# Side-chain recognition between a nanobody and an InsH transposase domain

The target was the transposase InsH N-terminal domain-containing protein from Eubacteriales.

Target sequence: MSFVPNDVNNEQLSLFDSFTGLTEREQRVLSKSWAKPFAEIIFPAIDETPFAALYSIKSSRPNTPVNVLVGASVLQQLTNQSDDEINESLLFDIRYQYALHTTSFQEQPLSDRSLGRFRARCNAYYDETGVDLLHDAVMSLL

Starting nanobody, numbered sequentially along its chain: DVQLQASGGGSVQAGGSLRLSCVASQNSDIFIVAGWYRQVPGSQRERVALIMGEFTFYAGSVEGRFTISRDNAKNSIYLQMNNLKPEDSAVYYCRALYRGPYWGQGTQVTVSS

Predicted structure:
Amino acid sequence: MSFVPNDVNNEQLSLFDSFTGLTEREQRVLSKSWAKPFAEIIFPAIDETPFAALYSIKSSRPNTPVNVLVGASVLQQLTNQSDDEINESLLFDIRYQYALHTTSFQEQPLSDRSLGRFRARCNAYYDETGVDLLHDAVMSLL
Amino acid sequence: DVQLQASGGGSVQAGGSLRLSCVASQNSDIFIVAGWYRQVPGSQRERVALIMGEFTFYAGSVEGRFTISRDNAKNSIYLQMNNLKPEDSAVYYCRALYRGPYWGQGTQVTVSS
Repeated sequence: MSFVPNDVNNEQLSLFDSFTGLTEREQRVLSKSWAKPFAEIIFPAIDETPFAALYSIKSSRPNTPVNVLVGASVLQQLTNQSDDEINESLLFDIRYQYALHTTSFQEQPLSDRSLGRFRARCNAYYDETGVDLLHDAVMSLL
Repeated sequence: DVQLQASGGGSVQAGGSLRLSCVASQNSDIFIVAGWYRQVPGSQRERVALIMGEFTFYAGSVEGRFTISRDNAKNSIYLQMNNLKPEDSAVYYCRALYRGPYWGQGTQVTVSS
């Protein structure tokens, strides 16, 4: 056991991607799943730019990357999962992590309230402008 | 450029079946993510079925009645539509999302009561 503290070596952080830590068989099974085409086709096509309007000049930046929030929302629509279910999937199912490009994160980025807060921001924007950012994003992707 | 050709539409009585086909013009893996959509005049185009890798997803209104499939050897996707209802009447379109999007031209499905 070689313990160098994780905060000491950034190169080791890049080597501890949860996908590359899988066995060869596990990587092949994941690569044949829905997660691969989602990761390669759907997720990269997410346009974060329209969502900048939700985060005004005075706001802090979002805790969760907007592409992950949109991607999780797309998966939620496809699978009919609740917020709790999609959050648990992101925490424990590497297919979800792979699909949303979070296999290299030290901690998974969705908190219990991330999707709810995101939808509340989108709803407030809709009430003000008539533009449904999330609906439009999902429709353009699927 | 890849072209998609949808076919297999037609008229059928309620309770009947139809099978739609969508053929790509070239050998490619463009149907890794692909789907069937339908549109009634005056309405937005609706996703009916999606295939993503080996997984399938369906609109609730058609789940259990429709089946999407892919045959890579024939560069095709299909939509088997069983127990058809008048509300399934629409123009049906295929779409390939990998290296796309590519859209097929529509094929009319008409279900009479």

All structures and outcomes here were computed, and none was tested by experiment.

## 1. M52→S/F55→G/F57→Y/Y98→W

M52→S/F55→G/F57→Y/Y98→W was predicted to bind far more loosely than the starting design, which remained the reference. In the binder's CDR2, M52 had rested against target W34, P37 and F38, F55 against target S33 and W34, and F57 against target L78. Y98 in CDR3 had met target I41. The variant could not be placed reliably. Loss of nonpolar surface from CDR2 was a plausible cause, although no edit was isolated.

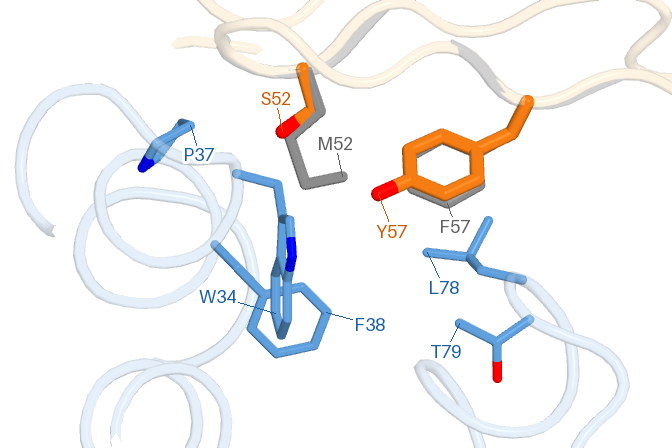
M52→S/F57→Y laid onto the reference pose near target W34, P37, F38, L78 and T79, with old side chains gray, new ones orange and target residues blue. Each close-up shows one of several predicted models, with close polar atoms joined by dashes; the text counts only contacts that most of the models share.

## 2. I32→W/F57→W/R95→I/L97→I

I32→W/F57→W/R95→I/L97→I was expected to weaken binding greatly and was dropped. Binder I32 had lain against target P37 and F57 against target L78, while L97 had grazed target I41 and L141. Binder R95 had donated a hydrogen bond to the backbone of target L142. No dependable pose emerged. The tryptophans may have crowded the interface, and an isoleucine side chain could not have replaced the arginine's hydrogen bond.

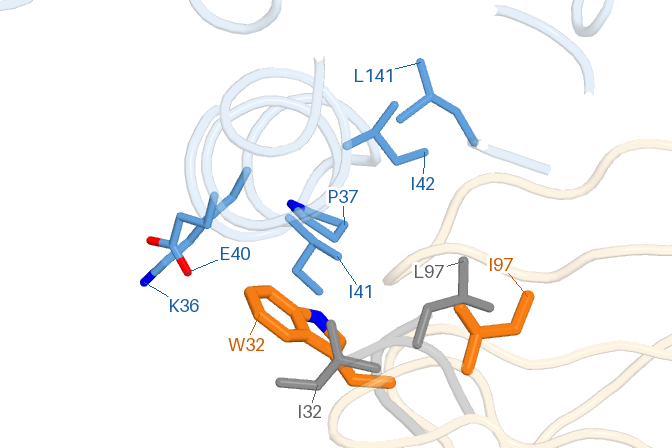
I32→W/L97→I beside target P37, I41, L141 and their neighbors.

## 3. F57→L

In the predictions, F57→L alone appeared to compromise binding, so the reference stood. Leucine still met target L78, but binder framework residues Y37 and R47 lost their packing against target L142. Hydrophobic character alone thus seemed insufficient at position 57. The broad, flat ring may have helped seat the nanobody so that its framework also reached the target.

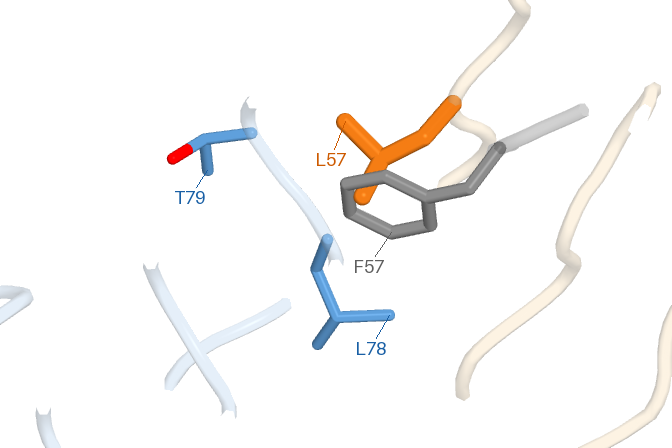
F57→L beside target L78 and T79.

## 4. E54→N/F55→I/R95→K/Y98→L

Given E54→N/F55→I/R95→K/Y98→L, the variant was expected to roughly equal the reference in binding, and it was not adopted. Binder N54 gave up a marginal contact with target K32, and I55 retained target W34 but not S33. Binder K95 preserved the hydrogen bond to the backbone of target L142 and also packed against that residue, while L98 took the tyrosine's place at target I41. Lysine, another long cationic donor, appeared able to stand in for arginine in this combination.

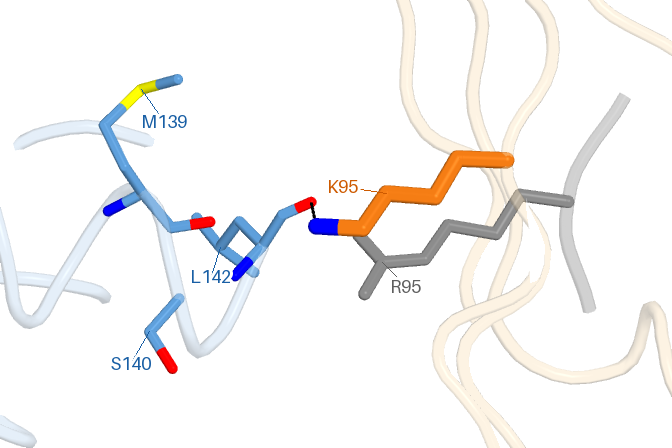
R95→K beside target M139, S140 and L142.

## 5. Y98→G

Y98→G came out as probably indistinguishable from the reference in predicted affinity and was not kept. Without the ring, packing against target I41 dwindled to a glancing touch, while binder R95 gained a hydrogen bond to the backbone of target S140. Either the tyrosine had contributed little, or the new bond offset its loss.

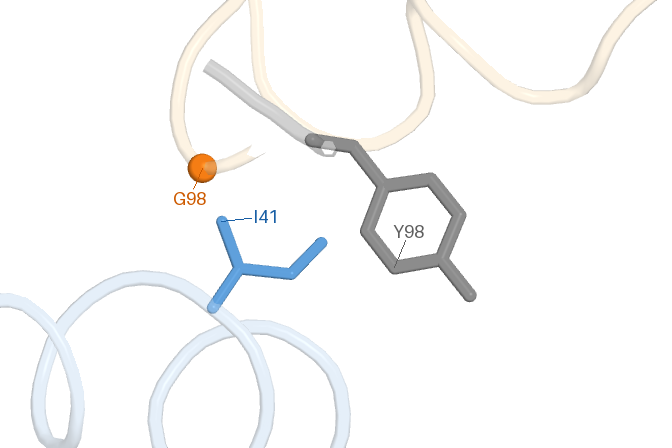
Y98→G beside target I41, with the old binder laid onto the new pose.

## 6. V33→T/E54→L/F57→Q/L97→I

The expectation for V33→T/E54→L/F57→Q/L97→I was much weaker binding, and the reference was retained. Binder V33 and F57 had packed against target I41 and L78, respectively, whereas binder E54 and L97 had made only faint contacts. The variant found no trustworthy pose. Threonine and glutamine brought polar groups to positions that had faced hydrocarbon, where shedding water may have been costly, but the individual effects could not be separated.

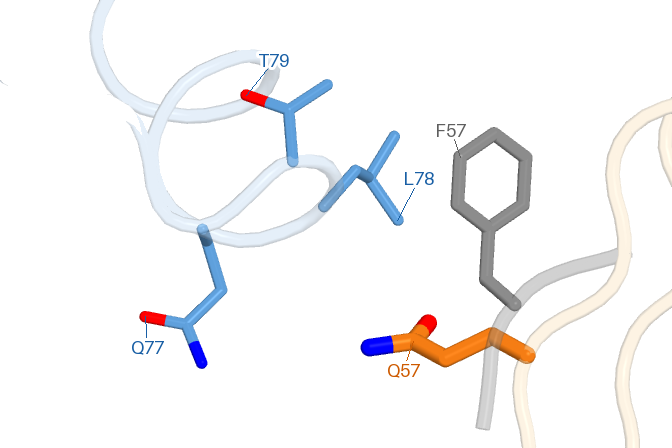
F57→Q beside target Q77, L78 and T79.

## 7. I32→E/E54→D/Y98→D/G100→R

As modelled, I32→E/E54→D/Y98→D/G100→R appeared to boost binding, and the variant became the reference. Binder position 32 shifted from target P37 to I41, presumably using the glutamate's methylene groups. Binder D54, D98 and R100 made no persistent target contact, so the earlier touches from position 54 to target K32 and from 98 to target I41 lapsed.

Elsewhere, binder V33 reached target I42, binder R47 gained a hydrogen bond to the backbone of target L142, and the bond from binder R95 moved from target L142 to the backbone of S140. No new salt bridge appeared, so the benefit may have come from a reseating of the interface that no single edit could claim.

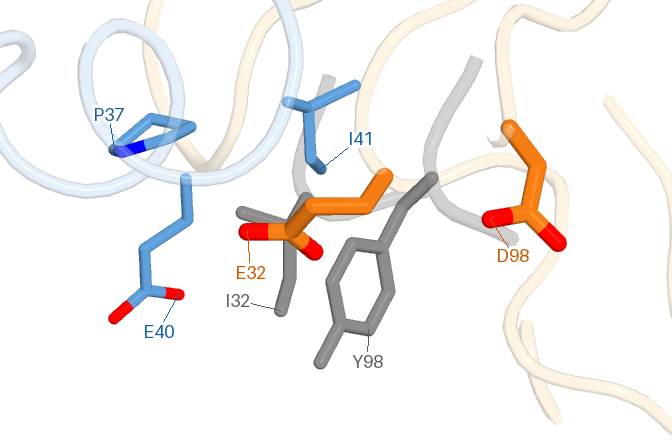
I32→E/Y98→D beside target P37, E40 and I41.

## 8. F55→S

With F55→S, the variant was expected to surpass the reference in binding, and the edit was carried forward. Serine kept contact with target W34 but not S33. Binder E32 moved from target I41 to P37, binder L50 reached target L78, and binder R95 regained its hydrogen bond to the backbone of target L142. Binder V33 lost its packing with target I41 and I42. A small polar residue at this edge of the target helix may have let the rest of the binder settle more favorably.

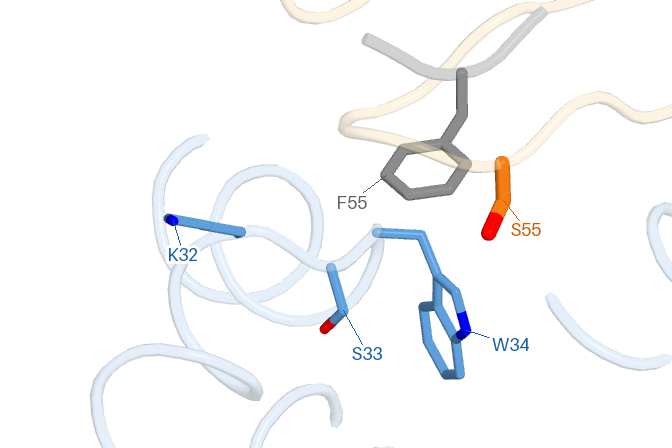
F55→S beside target K32, S33 and W34.

## 9. L97→P

L97→P was predicted to bind about as tightly as the reference, which stayed in place. Leucine had leaned on target I41, whereas proline lay against target L141 and L142. One nonpolar contact patch seemed to have been traded for another of similar value, with no evident penalty for constraining the CDR3 backbone.

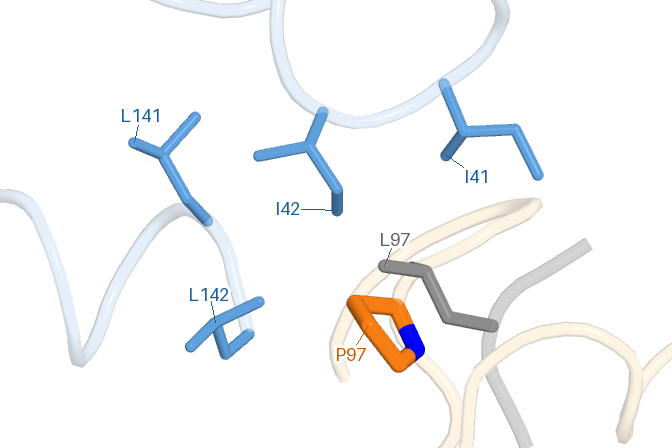
L97→P among target I41, I42, L141 and L142.

## 10. E32→I/D54→E/S55→F/D98→Y

E32→I/D54→E/S55→F/D98→Y was expected to weaken binding and was set aside. These edits restored the starting sequence apart from R100. Binder I32 met target I41 in place of P37, F55 again covered target S33 and W34, and E54 and Y98 held no lasting contact. Binder V33 and L97 gained packing around target I42, but binder L50 lost target L78. Added hydrophobic contact was therefore no guarantee of improvement, and R100 alone did not reproduce the accumulated gains.

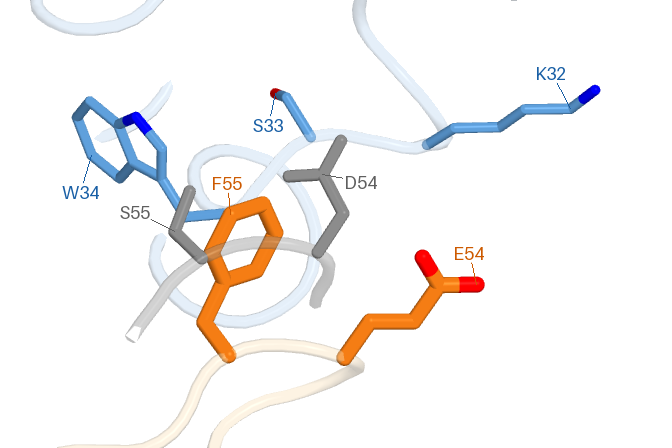
S55→F/D54→E beside target K32, S33 and W34.

## 11. M52→V/G53→K/D54→R/F57→L

By computation, M52→V/G53→K/D54→R/F57→L appeared to compromise binding severely, and it was discarded. Binder M52 had contacted target W34, P37 and F38, and F57 had bridged target W34 and L78. Binder G53 and D54 had skimmed target K32 through W34. With no credible pose for the variant, the causes could only be inferred. Valine may have lacked methionine's reach, the new cations may have been unwelcome near target K32, and F57→L had already been unfavorable alone.

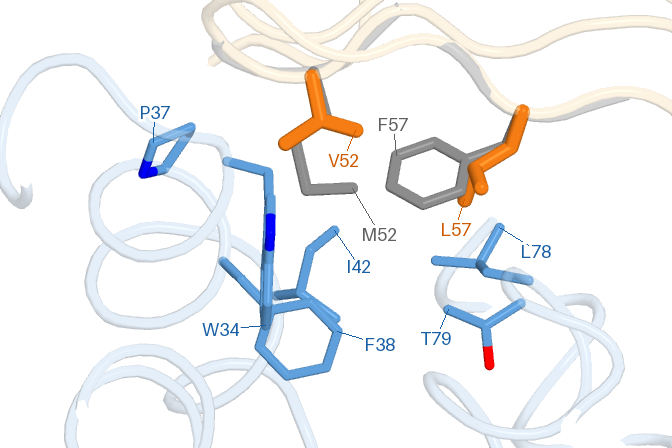
M52→V/F57→L laid onto the reference pose near target W34, P37, F38 and L78.

## 12. D54→Y/F57→Y/R95→V/L97→I

Given D54→Y/F57→Y/R95→V/L97→I, the variant was expected to fall short of the reference in binding and was not retained. Binder Y54 settled against target K32, Y57 kept target L78 but lost W34, and I97 moved from target I41 to L142. Binder V95 no longer engaged the target, forfeiting the hydrogen bond to the L142 backbone. That loss and the reduced packing at position 57 were both plausible contributors.

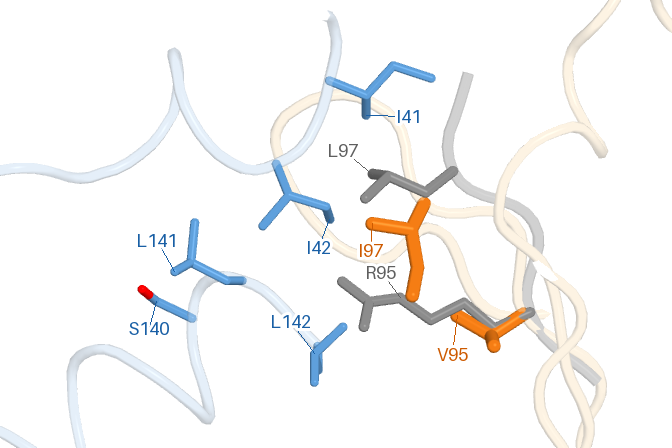
L97→I/R95→V near target I41, I42, S140, L141 and L142.

## 13. D29→S/E32→L/D54→E/D98→Y

D29→S/E32→L/D54→E/D98→Y was computed to be probably looser than the reference, which was kept. Binder L32 met target P37 as glutamate had, E54 only brushed target K32, and binder positions 29 and 98 remained without stable contacts. Binder L97 lost its packing against target I41. These modest changes explained little. The variant carried less negative charge, which may have mattered through longer-range electrostatics or loop conformation.

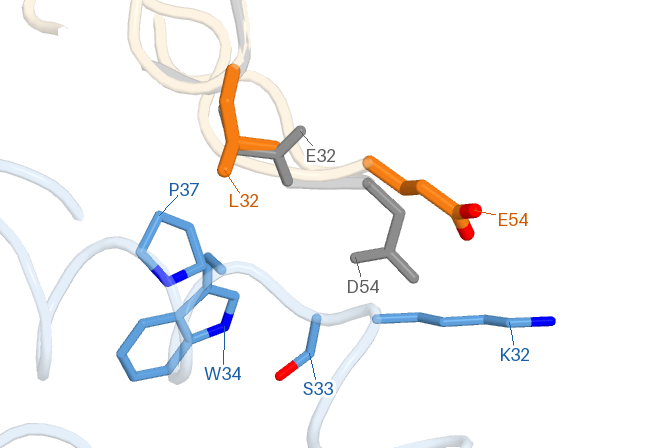
E32→L/D54→E beside target K32, S33, W34 and P37.

## 14. D54→Y

The expectation for D54→Y alone was weaker binding, so aspartate stayed. It had lightly touched target K32, S33 and W34, whereas tyrosine packed against K32. The firmer contact brought no predicted benefit. A short carboxylate may have better suited the start of the target helix, where a lysine and exposed backbone amides can favor negative charge.

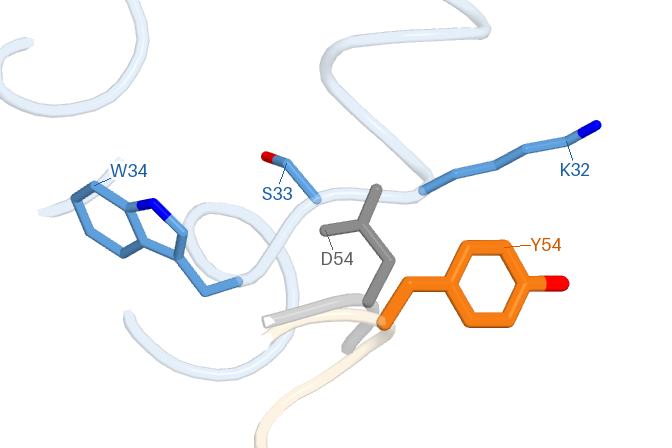
D54→Y beside target K32, S33 and W34.

## 15. V33→L/M52→W/G53→M/S55→I

In the predictions, V33→L/M52→W/G53→M/S55→I appeared to impair binding greatly, leaving the reference unchanged. Binder V33 had met target P37, M52 had lain against target W34, P37 and F38, and S55 against target W34. Binder G53 had passed close to the same stretch. Every edit added bulk, and the variant could not be positioned with confidence. Overcrowding around target W34 and P37 was the simplest inference.

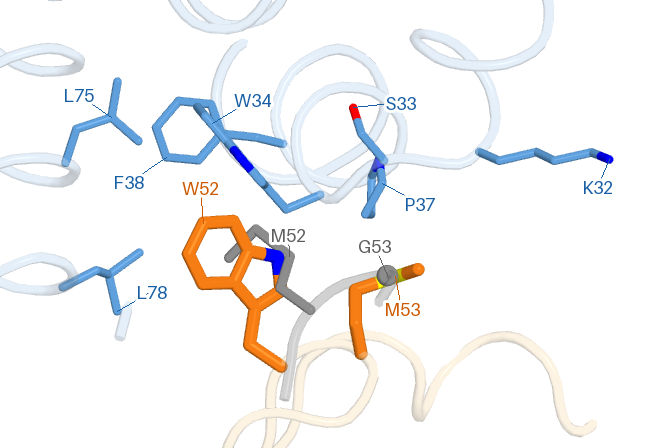
M52→W/G53→M near target W34, P37, F38 and surrounding residues.

## 16. A34→L

With A34→L, the variant was expected to surpass the reference in binding, and it took over that role. Neither alanine nor leucine at this CDR1 position made sustained contact with the target. However, binder E32 gained packing with target I41, binder Y37 shifted its packing from target L142 to M139, and binder Q44 reached target H135. The effect was presumably indirect, with the larger side chain perhaps adjusting the nanobody's internal packing and thereby the surface it presented.

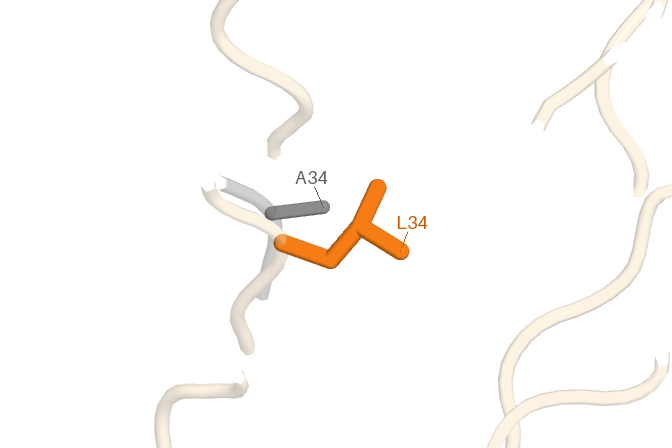
A34→L in the binder, with no target residue near enough to be drawn.

## 17. F57→I/Y58→V/L97→I/D98→G

F57→I/Y58→V/L97→I/D98→G was predicted to be far looser than the reference and was not adopted. Binder F57 had spanned target W34, L78 and T79, while isoleucine reached only L78. The backbone hydrogen bond from binder position 58 to target N80 vanished, I97 merely grazed target I41, L141 and L142, and G98 remained marginal at target I41.

Binder Y37, R47 and L50 also lost contacts with target M139, Q77 and L142, respectively, and binder E32 approached the like-charged target E40. The adjacent β-branched residues may have disturbed CDR2 and tilted the binder, though no edit was isolated.

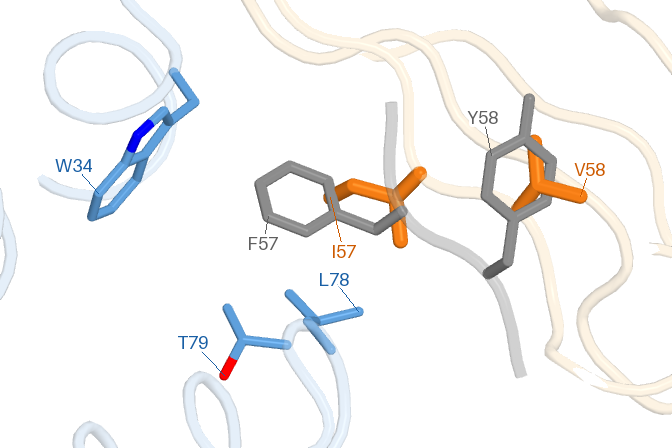
F57→I/Y58→V beside target W34, L78 and T79.

## The final design and what the target favored

The best design came from step 16 and carried I32→E/A34→L/E54→D/F55→S/Y98→D/G100→R. It was predicted to bind far better than the start, with a confidently modelled interface.

Final sequence: DVQLQASGGGSVQAGGSLRLSCVASQNSDIFEVLGWYRQVPGSQRERVALIMGDSTFYAGSVEGRFTISRDNAKNSIYLQMNNLKPEDSAVYYCRALDRRPYWGQGTQVTVSS

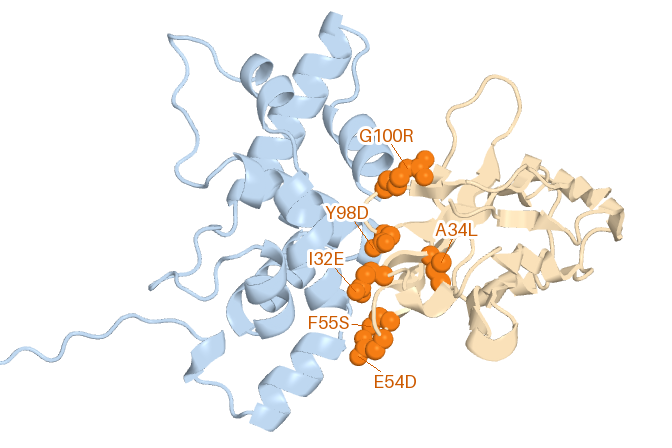
The whole final complex, with the target pale blue, the binder pale orange and side chains that differ from the start as orange spheres.

The predictions favored a nonpolar core in CDR2, with flexible M52 against target W34, P37 and F38, and aromatic F57 across target W34, L78 and T79. Every variant that replaced either fared worse, although only F57 was edited alone. Small residues were preferred beside this core: serine at 55, and aspartate at 54, which in the final model hydrogen-bonded to the backbone of target K32 and W34.

Near the end of the target chain, the predictions favored a long donor at binder position 95, arginine or possibly lysine, for the backbone of target L142. The binder's framework extended the interface, with Y37 and R45 on target M139, Q44 on target H135, and R47 on target Q77 and L78. Leucine at binder position 34 seemed to help indirectly. Along target P37 and I41, binder E32 and D98 were favored as part of a group of edits, while position 97 tolerated proline and 98 needed no ring.

The changes to avoid, on these predictions, were loss of the phenylalanine at 57, tyrosine at 54, and combinations that shrank M52, crowded positions 52 to 55 or removed the donor at 95.